The binder covers a mostly helical surface of its target, a winged helix-turn-helix domain-containing protein from Pseudomonadota. Aromatic and charged side chains lie side by side on this face, which is bordered by a strand and several loops.

The target sequence is: MTARLRYQVRIMLDDKIALGPGKASLLEAIGRHGSISAAAREMGMSYTRAWALVDAMNRCFRQPLVLTVTGGKRGGGAEVSEAGYEVLRQYRAMEAAADGALEGLFDAMRPSLRDRPDLPEESSR

The starting design, a 68-residue minibinder, is: SDAYLQELFARMSEYMTFEEIERAFDQFVRERMGPDVDVEDLSDEAKESFMRRFLEQFARDYGSGAFD

Structure prediction before any mutation:
Amino acid sequence: MTARLRYQVRIMLDDKIALGPGKASLLEAIGRHGSISAAAREMGMSYTRAWALVDAMNRCFRQPLVLTVTGGKRGGGAEVSEAGYEVLRQYRAMEAAADGALEGLFDAMRPSLRDRPDLPEESSR
Amino acid sequence: SDAYLQELFARMSEYMTFEEIERAFDQFVRERMGPDVDVEDLSDEAKESFMRRFLEQFARDYGSGAFD
């Protein structure tokens, strides 16, 4: 019922999305789990898709954001690099700054919005 | 290095689309575990082990010119 503002921050390098909400969430999930596979499962994406997203991020940043562990300690694993945590912090700071900057502007628009969409009088079943 | 497997994946993705990689990885797993295996049902450890082995086999095969 209440109107809300929705937007997304996407960092572009040429025609590639270097970082956006999905990639940022994947980084956070990798940091929590120490595993690309567990992070992918949490996010409801295939394991191979998660690898492709990590690859896409690493192609856009001067330092790799995700590091993979070779060898068989736990059958492998992953961690977010120091650069990855810094980039993630900066990205979330951008979101917070945008939220703050937009809040008053959106509030000014609220009186112009209906409480709900004006829909046809014929109701659906 | 800490980025070794990522570097292998990056090299593979220069020659294969995501869809081709996904199919090749699925096939690599099924050849070793059986034709009815769904990769997503494997344990985290198994997925990670197969991805490492898959990428290492790709790197070896690429060096031999096997990707025609």

Helix 1 of the binder runs from target T68 past W51 to D55 and R59, helix 2 lies over target Y47 to A52, and helix 3 spans target S37, R41 and W51. All structures and outcomes here are computed, so a gain or loss reflects a prediction and not a measured affinity. Each step is made on, and compared with, the best design so far, called the parent sequence.

K47W+E48D gives a predicted loss. In helix 3, binder K47 hydrogen-bonds to target S37 and lies against Y47, while binder E48 bonds to target S35. The variant cannot be placed reliably, so neither the bulky indole nor the shorter acid can be singled out.

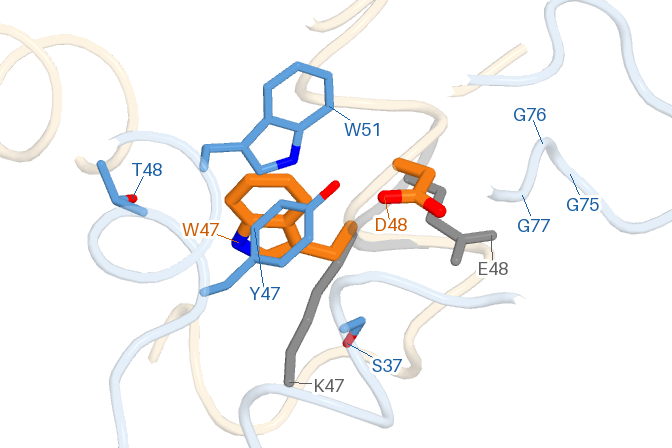
K47W+E48D overlaid on the parent pose near target S37 and Y47, with old side chains gray, new ones orange and target residues blue. The close-ups each come from a single predicted structure, whose polar contacts are dashed; the description keeps to bonds found in a majority of the models.

F9L is predicted to be damaging. The phenylalanine in helix 1 rests on target W51, A52 and D55. No dependable pose emerges for leucine, which may be too small to cover this patch.

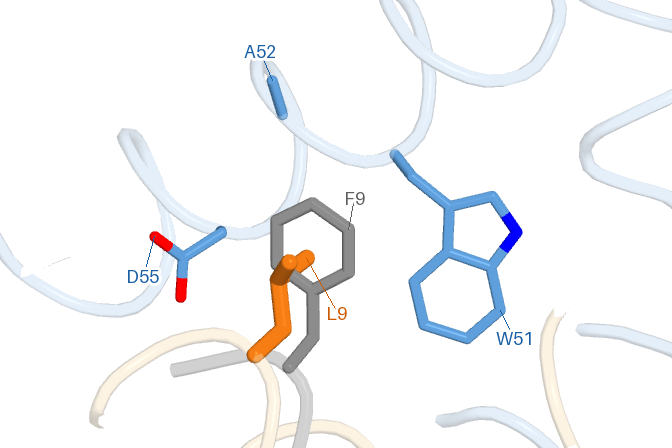
F9L beside target W51, A52 and D55.

A predicted loss follows E40I. This binder loop glutamate touches target S46 and hydrogen-bonds to the backbone of Y47. An isoleucine side chain cannot accept that bond, a plausible cause, although the variant's placement is uncertain.

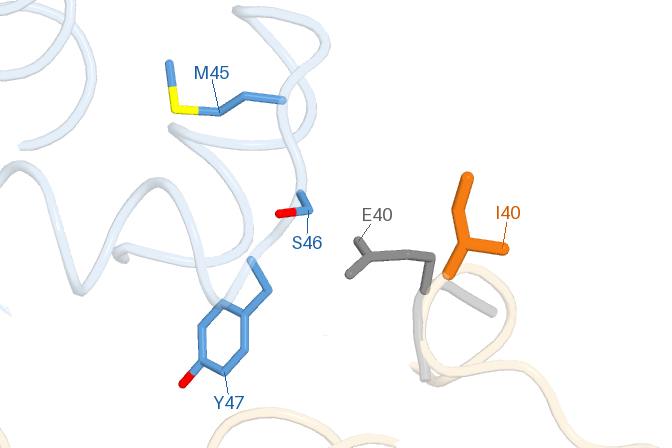
E40I beside target M45, S46 and Y47.

L5S is predicted to be damaging. Leucine, early in helix 1, leans on target T68. Serine offers much less nonpolar surface, which could explain why the model finds no settled arrangement.

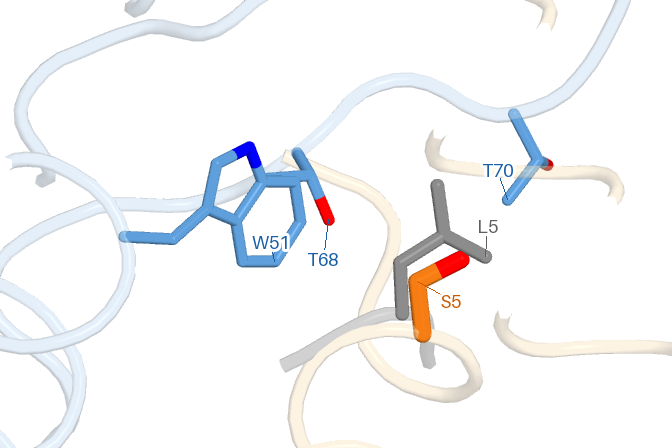
L5S overlaid on the parent pose near target W51 and T68.

For D44R, the outcome is a predicted loss. The aspartate in helix 3 hydrogen-bonds to target S37 and forms a salt bridge with R41. Reversing its charge probably turns attraction into repulsion, though the new contacts are unresolved.

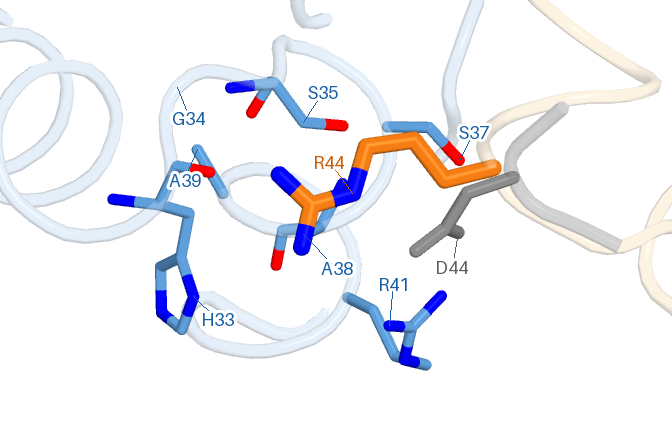
D44R overlaid on the parent pose near target S37, A38 and R41.

E48I brings a predicted loss. The substitution removes the helix 3 carboxylate that bonds to target S35 and leaves the pose uncertain. A branched hydrocarbon may be a poor match for this polar edge.

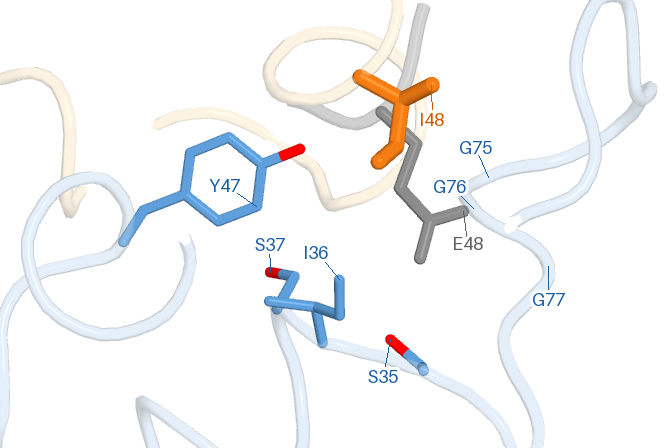
E48I near target S35, S37 and Y47.

A10S is predicted to be advantageous and enters the parent sequence. Alanine in helix 1 bonds to target R59 only through its backbone. Serine keeps that bond and adds side-chain hydrogen bonds to target D55 and R59. A hydroxyl can both donate and accept, which probably suits it to this pair of opposite charges.

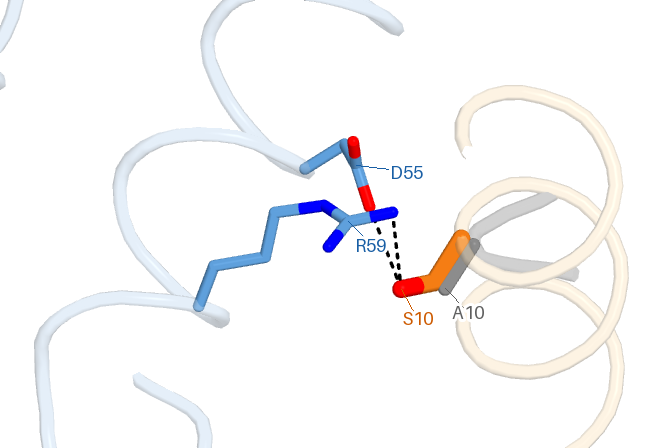
A10S beside target D55 and R59.

E45R+M51L yields a predicted loss. In helix 3, binder E45 lies against target R74, which the like-charged arginine only grazes, while leucine retains methionine's contacts with target Y47 and W51. Elsewhere, among other shifts, binder E14 gains a salt bridge to target R59 and binder L55 leaves target W51. Either charge repulsion or altered packing could be responsible.

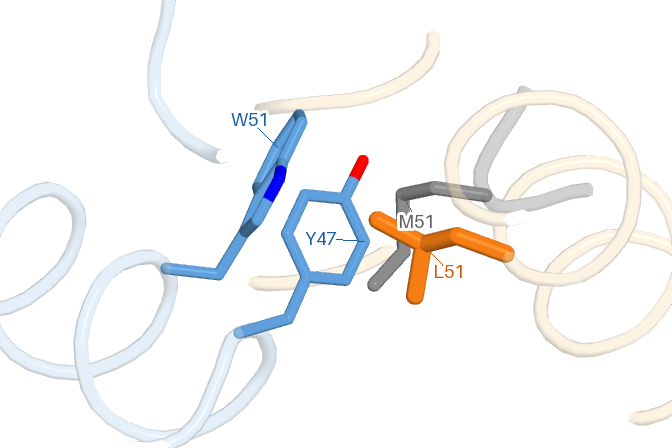
M51L against target Y47 and W51.

Q6L+D44P is predicted to be damaging. In helix 1, leucine gives up glutamine's hydrogen bond to the target V66 backbone but adds contacts with W51 and V54. In helix 3, proline forfeits aspartate's bonds to target S37 and R41. That cost may outweigh any benefit from leucine, but the step does not separate them.

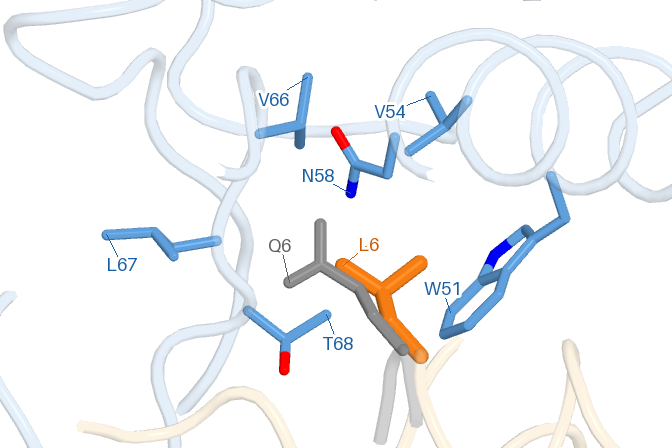
Q6L among target W51, V54, L67 and T68.

A large predicted loss accompanies I21T+K47Y. Binder I21, in helix 2, only brushes target T48, whereas binder K47 engages target S37 and Y47. Both variants with an aromatic residue in place of this lysine lack a reliable pose, which casts suspicion on the ring, although each carries a second substitution.

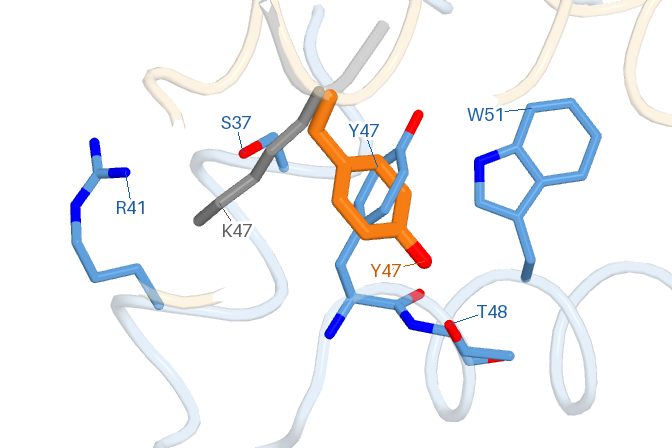
K47Y overlaid on the parent pose near target S37, R41 and Y47.

E40K produces a predicted loss. The binder loop's contacts with target S46 and the Y47 backbone disappear, and lysine finds no lasting partner. Its ammonium group cannot stand in for a hydrogen-bond acceptor, which is the likely difficulty.

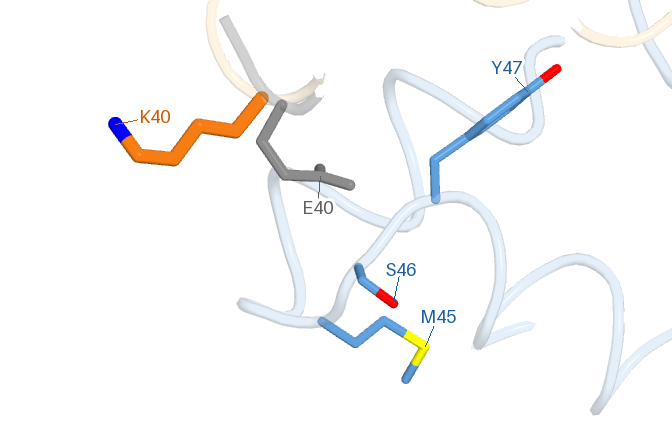
E40K near target S46 and Y47.

E40Y is predicted to be severely damaging. With the loop glutamate replaced by a bulky phenol, the binder has no well-defined placement. Aliphatic, basic and aromatic replacements have all fared worse, suggesting that the backbone of target Y47 favors a carboxylate partner.

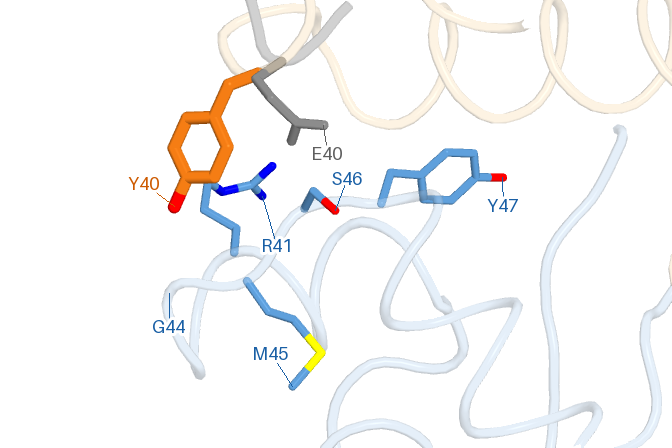
E40Y near target R41, S46 and Y47.

F9L+E14Q gives a large predicted loss. Both sites are in helix 1, where F9 covers target W51 and A52 and binder E14 scarcely reaches target R59. The new contacts cannot be assigned. F9L probably contributes, having been damaging alone, but the parent sequence has since changed, so the greater severity cannot be pinned on E14Q.

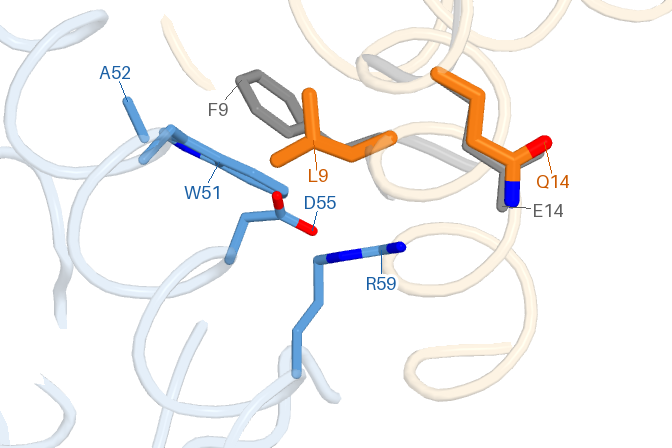
F9L+E14Q near target W51, A52, D55 and R59.

F18E brings a predicted gain and is carried forward. Phenylalanine in helix 2 lies across target T48, R49 and A52. Glutamate keeps the latter two contacts and adds a salt bridge to R49. Pairing with the arginine appears to be worth more than covering it with a ring, even though binder L5 loses contact with target W51.

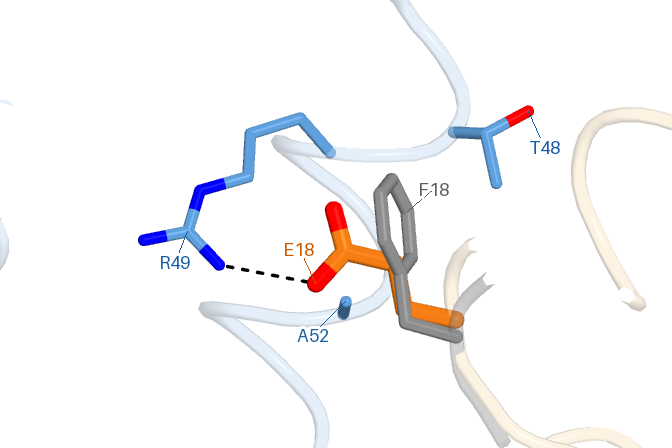
F18E beside target T48, R49 and A52.

E18Y is predicted to be damaging. Tyrosine stays on target A52 but trades R49 for hydrogen bonds to D55 and the backbone of A56. These apparently do not repay the lost salt bridge, consistent with glutamate surpassing both aromatic residues here.

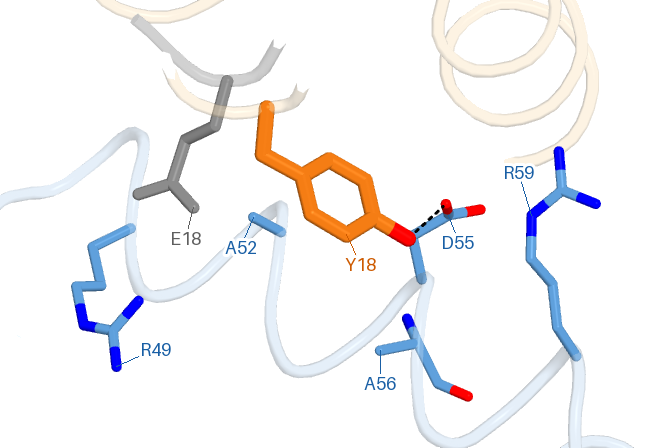
E18Y among target R49, A52, D55 and A56.

D2G+Q6F is predicted to be advantageous, and both substitutions join the parent sequence. Near the binder's N-terminus, glycine preserves aspartate's backbone hydrogen bonds to target T68. Phenylalanine loses glutamine's bond to the target V66 backbone but settles among I36, W51, V54, V66, L67 and T68, and binder L5 regains target W51. Filling this largely nonpolar pocket is the likelier explanation, though neither substitution is tested alone.

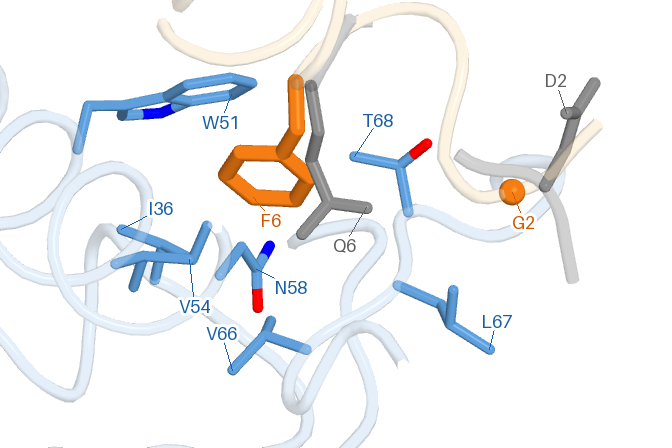
D2G+Q6F with target I36, W51, V54, V66, L67 and T68.

E48D is predicted to be tolerated, with essentially no change, and the parent sequence keeps glutamate. By now binder E48 only skims target Y47, G76 and G77. Aspartate adds a hydrogen bond to Y47 without evident benefit. This points to K47W as the source of the loss in the first step, albeit on a different parent sequence.

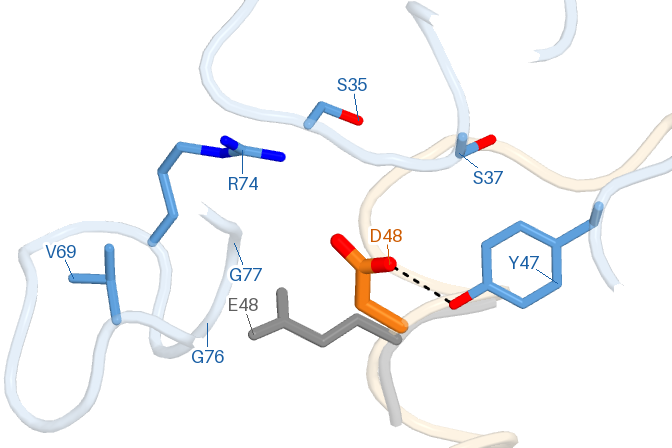
E48D near target Y47, G76 and G77.

F25K results in a large predicted loss. The helix 2 phenylalanine rests against target Y47, whereas lysine makes only glancing contact with T48. Hydrogen bonds from binder E22, E40 and K47 to target S46, Y47 and S37, respectively, also vanish, suggesting that the ring holds neighboring parts of the interface in register.

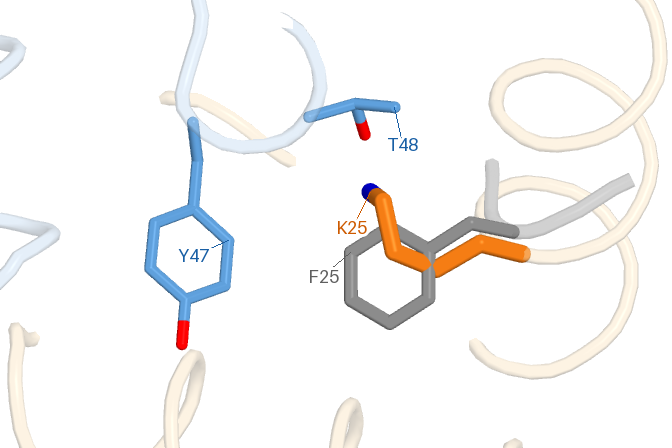
F25K beside target Y47 and T48.

The best design overall carries D2G+Q6F+A10S+F18E, a large predicted gain over the start, and its interface is modelled with confidence.

Its sequence is: SGAYLFELFSRMSEYMTEEEIERAFDQFVRERMGPDVDVEDLSDEAKESFMRRFLEQFARDYGSGAFD

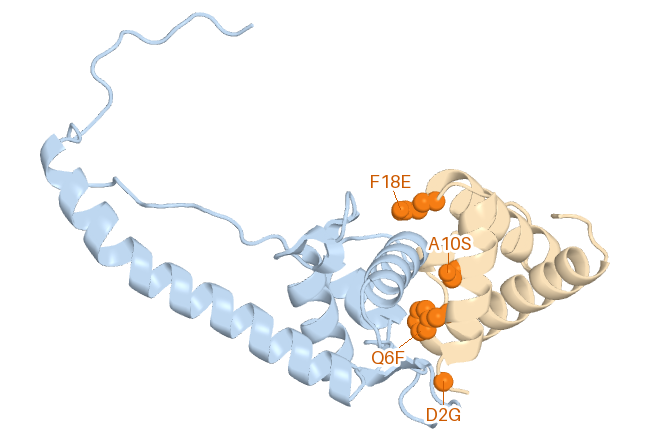
The final complex, with the target pale blue, the binder pale orange and side chains that differ from the start as orange spheres.

Against this target, the predictions favor aromatic packing surrounded by well-matched polar groups. Phenylalanine suits binder position 6, in the pocket beside target W51 and V54, position 9, over target W51 and A52, and position 25, against target Y47. Binder L5 and M51 add nonpolar support. Around them, the preferred binder residues are a small hydroxyl at position 10 for target D55 and R59, and acids at positions 18, 40 and 44 for target R49, the Y47 backbone and R41, respectively.

The predictions disfavor removing or reversing those charges, shrinking binder L5 or F9, placing lysine at position 25, or putting isoleucine at position 48, where either acid serves. Aromatic replacements for binder K47 also look unfavorable, although that evidence, like the evidence for F6 and M51, comes only from paired substitutions.